The target is bacterial dodecin.

Target sequence: MHATNANKHQDVIRIVASSTKSFDDAVRNGISQILQGPHHDNLRFTNYEVVGFQGTIKHDDNKCEVMLFQVVMEAAGDHIQQPT

Starting antibody Fv, with VH and VL each numbered sequentially: VH: EVQLLESGGGLVQPGGSLRLSCAASGFTVSSNEMSWVRQAPGKGLEWVSSIYYHDGYTYYADSVKGRFTISRDNSKNTLYLQMNSLRAEDTAVYYCAREEDELNTWKQEDPVWGQGTTVTVSS VL: QAVLTQPASLSASPGASASLTCTLRSGISVGNYYIYWYQQKPGSPPQYLLRYFLDFNKQQGSGVPSRFSGSKDASANAGILLISGLQSEDEADYYCMISNQSHYVFGGGTKLTVL

Predicted structure:
């Protein structure tokens, strides 16, 4: 079977999410934020992939602390039939 | 050092087509998130479309989805915007922009904008 | 219901400070977004000023004077651009922007008059 436009029933969106607690919490926050985006009404999301990890460090004298955990993730969804 | 130069604007009839180009120097288009942003006369800024460098996925404002196509040619280091089914409300100055990559903010590479190219859609 | 709302105009005297607001609509939280700020003078493209996420996660644009600074007011759900020591060349249009799930959104812009 030739690979075609298999993504016509799935779209991928990029989510940038943060947490002061952990990367795991950042991922959960990103998934929860789906309800806040323009894609919520059009897509049913099923999968995600983390494409990047980053964070913010505070360096005071002899101490380094991670202040922020951030993830860049891609979420995949299927199109929902829109009303006319 | 870093420069973006748009071209391809002009006068076109409603329903017509036009292709905008954005030649980049000082950085590689395929390694950066690139956008088109427009400004109608006397109005504010409106995001039109973006292309992500990680996966090449393209995104469009609802107002242009299905009519406009963003693309890039890596051999020419150039970003394009193909505009079809043009309407009077598409009349604007079109800017090409390199966006900050929120994944790599530690690199502190400022967003960069071109000088713009004017598109006029009129009978 | 606009995603980002900015007052259309603001006036302030030379040497004073101007506080420009960028309010996010209900349903999204300013704490989740980098707030980008741009200055645009007549006949010119927008120029990047700065971005702000938190005091320990922010960036000043190259060559942008330190009298420009960003912050957030969580109770108002707003990003803030503070311009202190106003100068006549600060008279311009100012736009805020966020990236909301692969869609960039600009505010309507504020025209700052320095008189």
């Amino acid at each position: 079977m030739h690979a075609t436009n298999a993504n016509k029933h799935q779209d991928v969106i990029r989510i940038v999410a943060s947490s002061t607690k952990s990367f795991d919490d950042a991922v959960r926050n990103g998934i929860s934020q789906i309800l806040q985006g323009p894609h919520h009404d059009n897509l049913r999301f099923t999968n995600y992939e983390v494409v990047g990890f980053q964070g913010t460090i505070k360096h005071d004298d002899n101490k380094c602390e991670v202040m922020l955990f951030q993830v860049v993730m891609e979420a995949a969804g299927d199109h929902i039939q829109q009303p006319t | 050092e870093v420069q973006l130069l748009e071209s391809g604007g002009g006068l076109v009839q409603p329903g017509g087509s036009l292709r905008l180009s954005c030649a980049a120097s000082g950085f590689t288009v395929s390694s950066n998130e690139m956008s088109w942003v427009r400004q109608a006369p006397g109005k504010g800024l409106e995001w039109v479309s973006s292309i992500y460098y990680h996966d090449g996925y393209t995104y469009y404002a609802d107002s242009v989805k299905g009519r406009f196509t963003i693309s890039r040619d890596n051999s020419k280091n150039t970003l394009y915007l193909q505009m079809n089914s043009l309407r009077a409300e598409d009349t604007a100055v079109y800017y090409c922009a390199r966006e900050e990559d929120e994944l790599n903010t530690w690199k502190q590479e400022d967003p960069v904008w071109g000088q713009g190219t004017t598109v006029t859609v009129s009978s | 219901q606009a995603v980002l709302t900015q007052p259309a105009s603001l006036s302030a005297s030379p040497g004073a400070s101007a506080s420009l607001t960028c309010t996010l609509r209900s349903g999204i939280s300013v704490g989740n977004y980098y707030i980008y700020w741009y200055q645009q003078k007549p006949g010119s493209p927008p120029q990047y000023l700065l971005r702000y996420f938190l005091d320990f996660n922010k960036q000043q644009g190259s060559g942008v004077p330190s009298r420009f600074s960003g912050s957030k007011d969580a109770s108002a759900n707003a990003g803030i651009l503070l311009i202190s020591g106003l100068q006549s060349e600060d008279e311009a249009d100012y736009y805020c922007m966020i990236s909301n799930q692969s869609h960039y959104v600009f505010g309507g812009g504020t025209k700052l008059t320095v008189l």

All structures and outcomes below are computed predictions, and none has been measured experimentally.

The first variant puts valine in place of VH Tyr59, which packs against target Val12 and hydrogen-bonds to its backbone. The edit is expected to lower affinity sharply, so the starting design remains the current lead. No reliable pose emerges, but valine is probably too short for this contact and has no hydroxyl to offer.

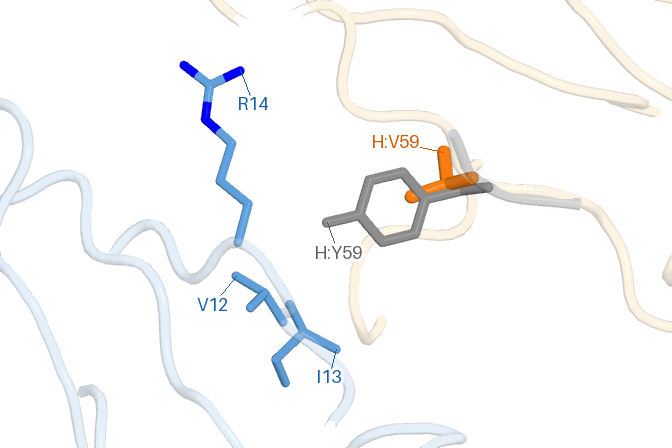
Valine (orange) in place of VH Tyr59 (gray), laid onto the earlier pose beside target Val12, Ile13 and Arg14 (blue). Throughout, dashed lines are the polar contacts of just the one model drawn; the text follows the consensus of the predictions, so the two can differ.

Next comes glycine in place of VL His103, which rests against target Pro38 and His39 and hydrogen-bonds to the latter. For binding, the edit is predicted to be strongly detrimental. The binder's position becomes uncertain, plausibly because glycine leaves no side chain to meet this target loop.

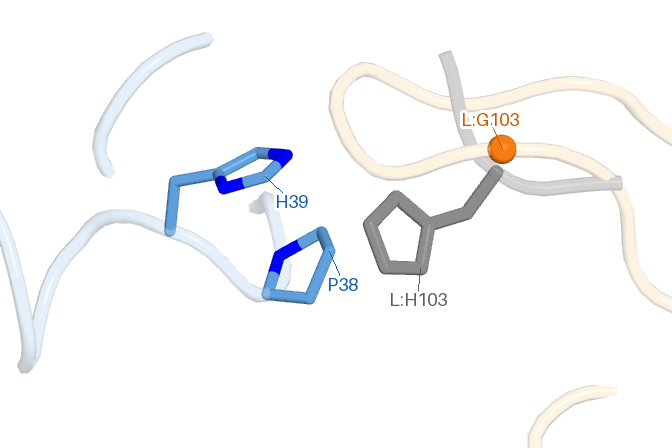
Glycine in place of VL His103, laid onto the earlier pose beside target Pro38 and His39.

VL Phe53 lies against target Ser18 and Leu68. With leucine in its place, the modelled binder appears to fall far short of the current lead. Its contacts cannot be assigned with confidence. Leucine is also hydrophobic, so these strands may need the breadth of a flat ring.

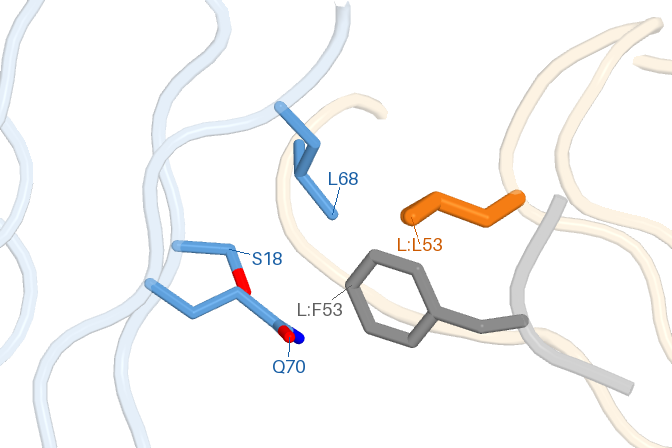
Leucine in place of VL Phe53, near target Ser18, Leu68 and Gln70.

The next variant pairs methionine in place of VH Tyr52, which packs against target Arg14, with asparagine in place of VL Tyr33, which grazes target Gln36. The pair is predicted to render the binder much less potent at binding. There is no dependable pose. Losing the ring beside Arg14 could be responsible, but neither edit is tested alone.

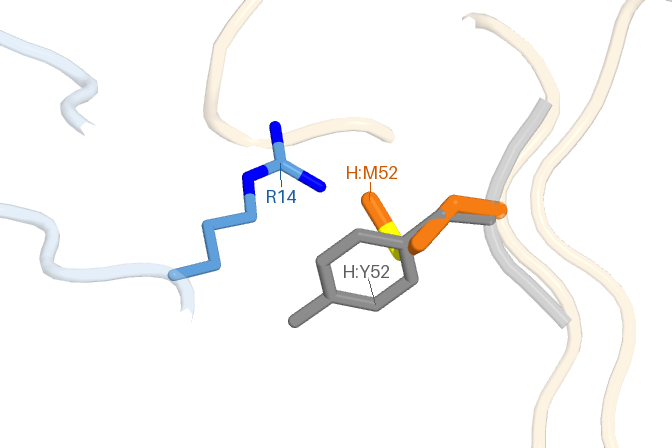
Methionine in place of VH Tyr52, laid onto the earlier pose beside target Arg14.

Threonine goes in place of VL Tyr34, which hydrogen-bonds to target Gln70. This edit is expected to lower affinity greatly. The model cannot place the variant reliably. Threonine keeps a hydroxyl, but likely holds it too close to the backbone to reach Gln70.

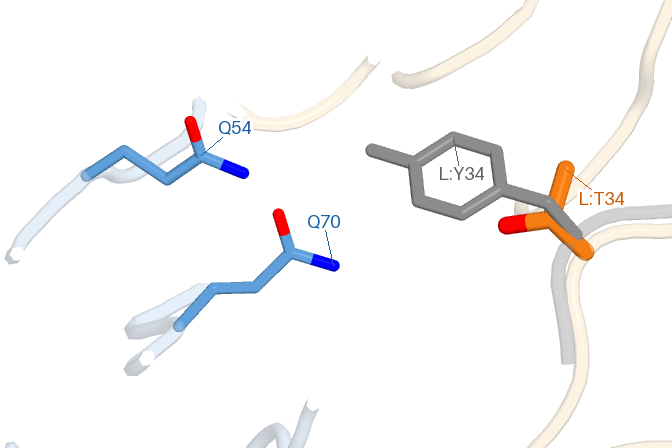
Threonine in place of VL Tyr34, laid onto the earlier pose beside target Gln54 and Gln70.

VL Gln101 contacts target Ile13 and Gly37, and forms hydrogen bonds with His39 and the Gln33 backbone. For binding, arginine in its place is predicted to be detrimental. The new contacts are uncertain, though a longer, charged side chain may fit poorly at the end of the target helix.

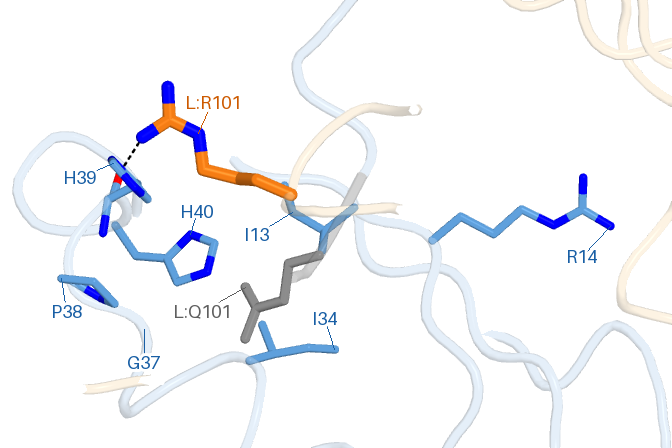
Arginine in place of VL Gln101, near target Ile13, Ile34, Gly37 and His39.

VL Ser102 hydrogen-bonds to the backbone of target Arg14. With glutamate in its place, the binder is predicted to underperform the current lead by a wide margin. No convincing pose results. A site this close to the target backbone probably requires a small residue, however attractive the nearby positive charge.

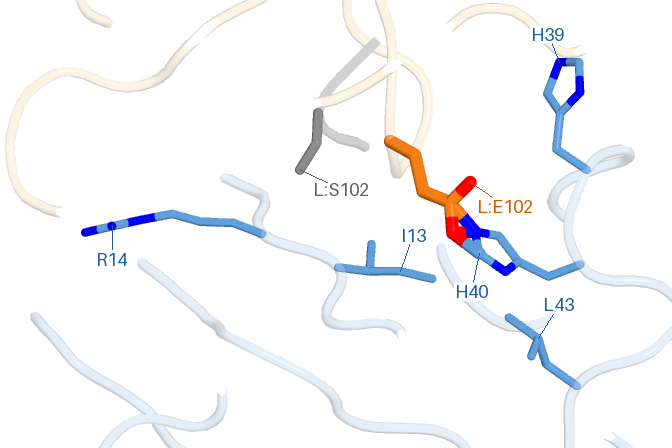
Glutamate in place of VL Ser102, near target Ile13, Arg14, His39 and His40.

Arginine goes in place of VH Asp55, which sits close to target Glu74. The edit is predicted to render the binder far more potent at binding, and this variant becomes the current lead. The arginine forms salt bridges with target Glu49 and Glu74, likely turning repulsion into attraction. Nearby, VH His54 gains packing against target Val51 and a hydrogen bond to Glu74, which VH Tyr57 now also contacts.

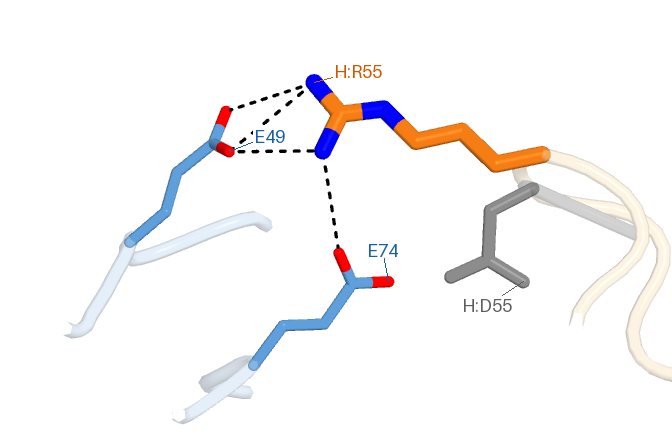
Arginine in place of VH Asp55, near target Glu49 and Glu74.

Next is tryptophan in place of VL Gly27, which only brushes target Gln36. The edit is expected to raise affinity and is carried forward. Tryptophan itself makes scarcely any contact, but VL Asn32 and the VL Ser29 backbone gain hydrogen bonds to Gln36. The VH Thr105 backbone also bonds to target Gln54, while VH Leu103 leaves target Val51. The benefit may be indirect, through a less flexible VL loop.

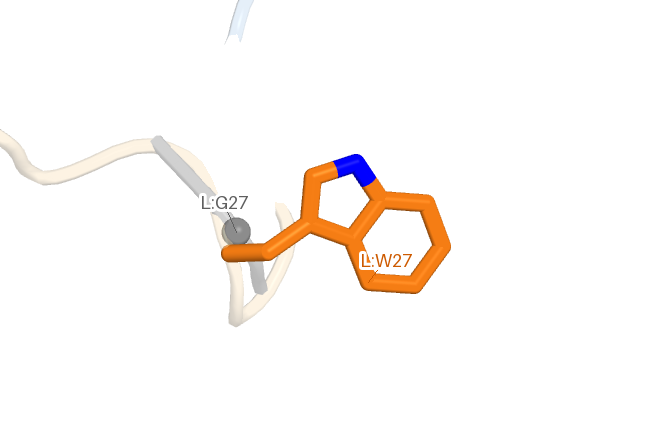
Tryptophan in place of VL Gly27, with no target residue close enough to draw.

VH Arg55 now pairs with target Glu49 and Glu74. For binding, serine in its place is predicted to be detrimental. Serine hardly reaches Glu74, and the VH Thr105 backbone bond to target Gln54 disappears, although VH Leu103 regains target Val51. This suggests that the positive charge contributes something beyond removal of the original acid.

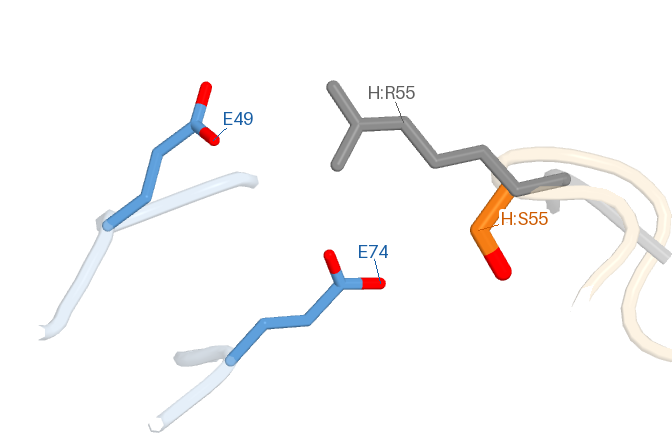
Serine in place of VH Arg55, near target Glu49 and Glu74.

Serine in place of VL Tyr34 comes with isoleucine in place of VL Asn57. The tyrosine packs against and hydrogen-bonds to target Gln70, while the asparagine bonds to target Thr56 and touches Leu68. With both edits, the modelled binder appears to underperform the current lead. Serine makes no stable contact, isoleucine only packs against Thr56 and Leu68, and VH Thr105 loses its bonds to target Gln54. Lost hydrogen bonding is a likely cause, though each edit's share is unknown.

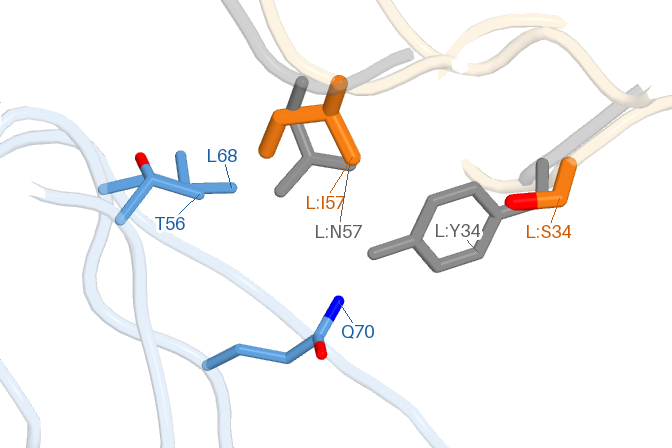
Isoleucine in place of VL Asn57 and serine in place of VL Tyr34, near target Thr56, Leu68 and Gln70.

Arginine goes in place of VH Tyr52, the ring against target Arg14. The edit is predicted to render the binder less potent at binding. Packing persists, but two positive charges now sit together and probably repel. The VH Thr105 backbone bond to target Gln54 is also lost.

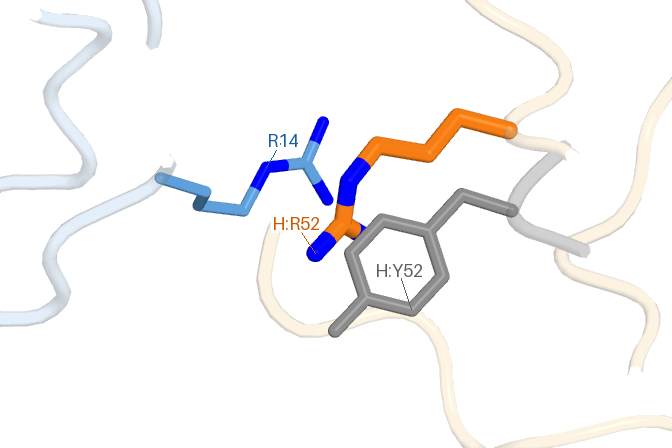
Arginine in place of VH Tyr52, near target Arg14.

Two earlier edits return together: leucine in place of VL Phe53 and glycine in place of VL His103. In the current lead, the phenylalanine contacts target Ser18 and Leu68, and the histidine contacts target Met1 and Pro38. The combination is expected to lower affinity steeply. As with each edit alone, no trustworthy pose emerges, suggesting that the gains elsewhere cannot make up for these side chains.

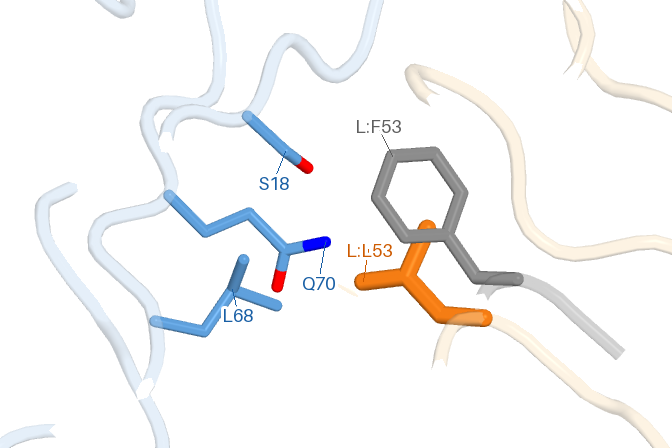
Leucine in place of VL Phe53, near target Ser18, Leu68 and Gln70.

Another variant has arginine in place of VH Asn104, which skims target Gln54, and tyrosine in place of VL Asn32, which hydrogen-bonds to target Gln33 and Gln36. For binding, the pair is predicted to be detrimental. Arginine stays peripheral, tyrosine packs against Gln33 and Gln36 without bonding, and VL Gln101 loses contact with target Ile34. A looser hold on the helix may be the cause, but the edits are not separated.

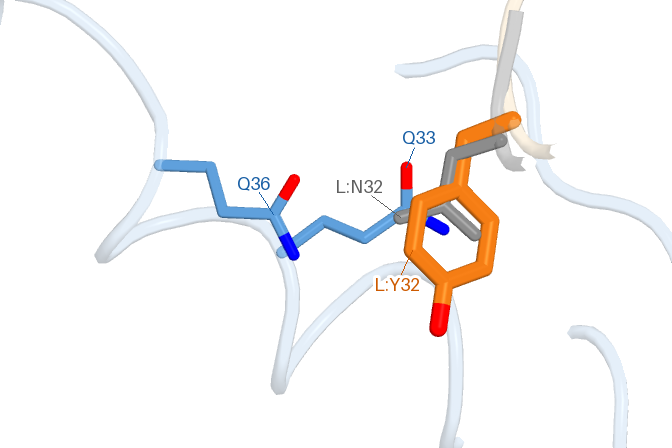
Tyrosine in place of VL Asn32, near target Gln33 and Gln36.

VL Gln101 now contacts target Ile13 and Ile34 and hydrogen-bonds to His39 and the Gln33 backbone. With leucine in its place, the binder is predicted to trail far behind the current lead. Leucine packs against target Ile15, Gln33 and Ile34, but those hydrogen bonds vanish, as do the ones from VL Ser29 and Asn32 to target Gln36. Hydrophobic contact seems a poor substitute for the amide.

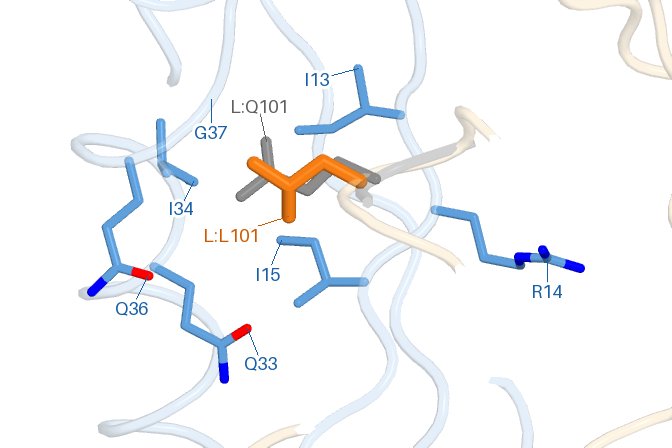
Leucine in place of VL Gln101, near target Ile13, Ile15, Gln33 and Ile34.

Aspartate in place of VH Glu33 accompanies phenylalanine in place of VH Tyr52. Both old residues meet target Arg14, by a salt bridge and by packing respectively. The pair is predicted to render the binder more potent at binding, and this variant becomes the current lead. Both interactions persist, while the VH Asn104 backbone gains a hydrogen bond to target Gln54 and VL His103 gains packing against target His39. Slightly smaller side chains may let the interface settle better, though neither edit can be credited alone.

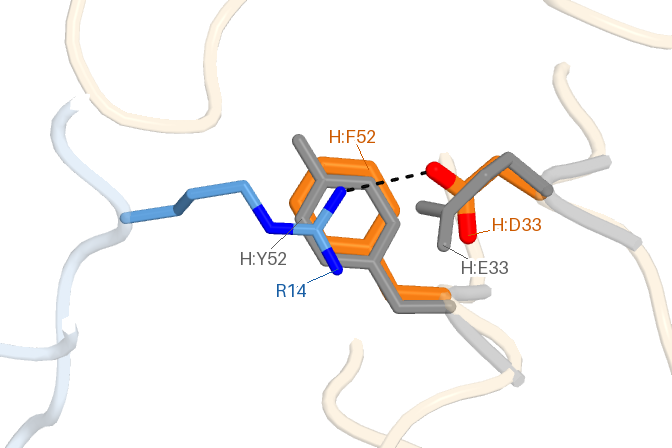
Aspartate in place of VH Glu33 and phenylalanine in place of VH Tyr52, near target Arg14.

Proline in place of VL Asn100 comes with tyrosine in place of VL Gln101. The old residues hydrogen-bond to the target backbone, asparagine at Gln36 and glutamine at Gln33 and Ile34. These edits are expected to lower affinity substantially. Proline makes no lasting contact, while tyrosine bonds to the target backbone at Gln33 and Gly37 but leaves Ile13 and Ile34. VL Ser29 and Asn32 also lose their bonds to target Gln36. Either edit, or both, could be disturbing this network.

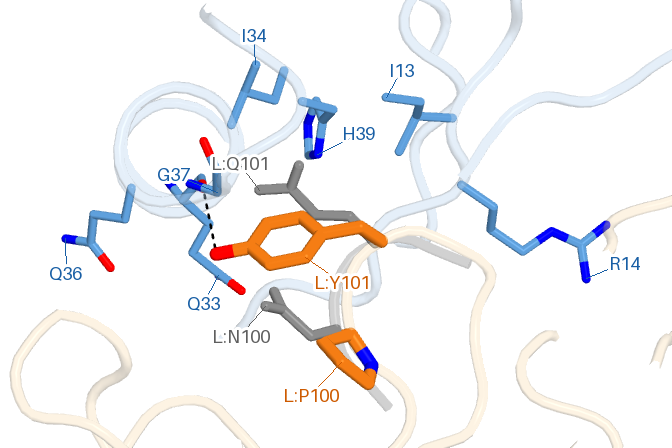
Tyrosine in place of VL Gln101 and proline in place of VL Asn100, near target Gln33, Gln36, Gly37 and His39.

The best design overall carries VH Asp33, Phe52 and Arg55 with VL Trp27. Its interface is modelled with confidence, and it is predicted to bind far better than the start.

Its sequence: VH: EVQLLESGGGLVQPGGSLRLSCAASGFTVSSNDMSWVRQAPGKGLEWVSSIFYHRGYTYYADSVKGRFTISRDNSKNTLYLQMNSLRAEDTAVYYCAREEDELNTWKQEDPVWGQGTTVTVSS VL: QAVLTQPASLSASPGASASLTCTLRSWISVGNYYIYWYQQKPGSPPQYLLRYFLDFNKQQGSGVPSRFSGSKDASANAGILLISGLQSEDEADYYCMISNQSHYVFGGGTKLTVL

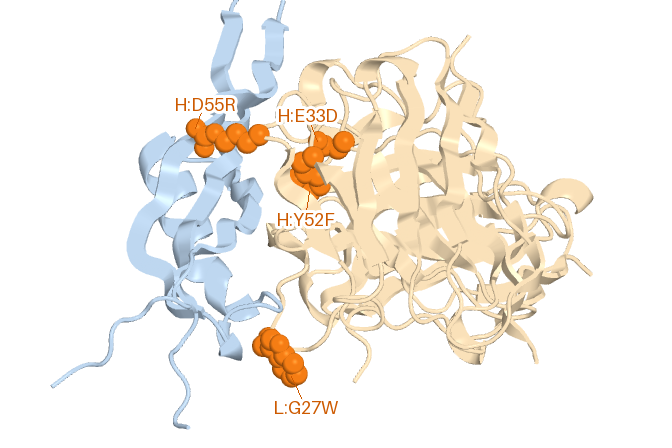
The whole final complex, with the target pale blue, the binder pale orange and side chains that differ from the start as orange spheres.

The predictions favor a VH that matches the charges on the target's strands. Target Glu49 and Glu74 are best met by arginine at VH 55, rather than serine or an acid. Target Arg14 suits an acid at VH 33 and an aromatic ring at VH 52, with aspartate and phenylalanine the best pairing tried. A positive charge at VH 52 is disfavored, and tyrosine is preferred at VH 59, where it reaches the backbone of target Val12.

In VL, the predictions favor Phe53 against target Ser18 and Leu68, Tyr34 reaching target Gln70, His103 against target Pro38 and His39, and the small Ser102 beside the backbone of target Arg14. The target helix appears to want hydrogen-bonding partners, especially VL Gln101, supported by VL Ser29, Asn32 and Asn100 and perhaps indirectly by VL Trp27. The edits to avoid are those that remove contacting rings, crowd the target backbone, bring like charges together or trade hydrogen bonds for packing alone.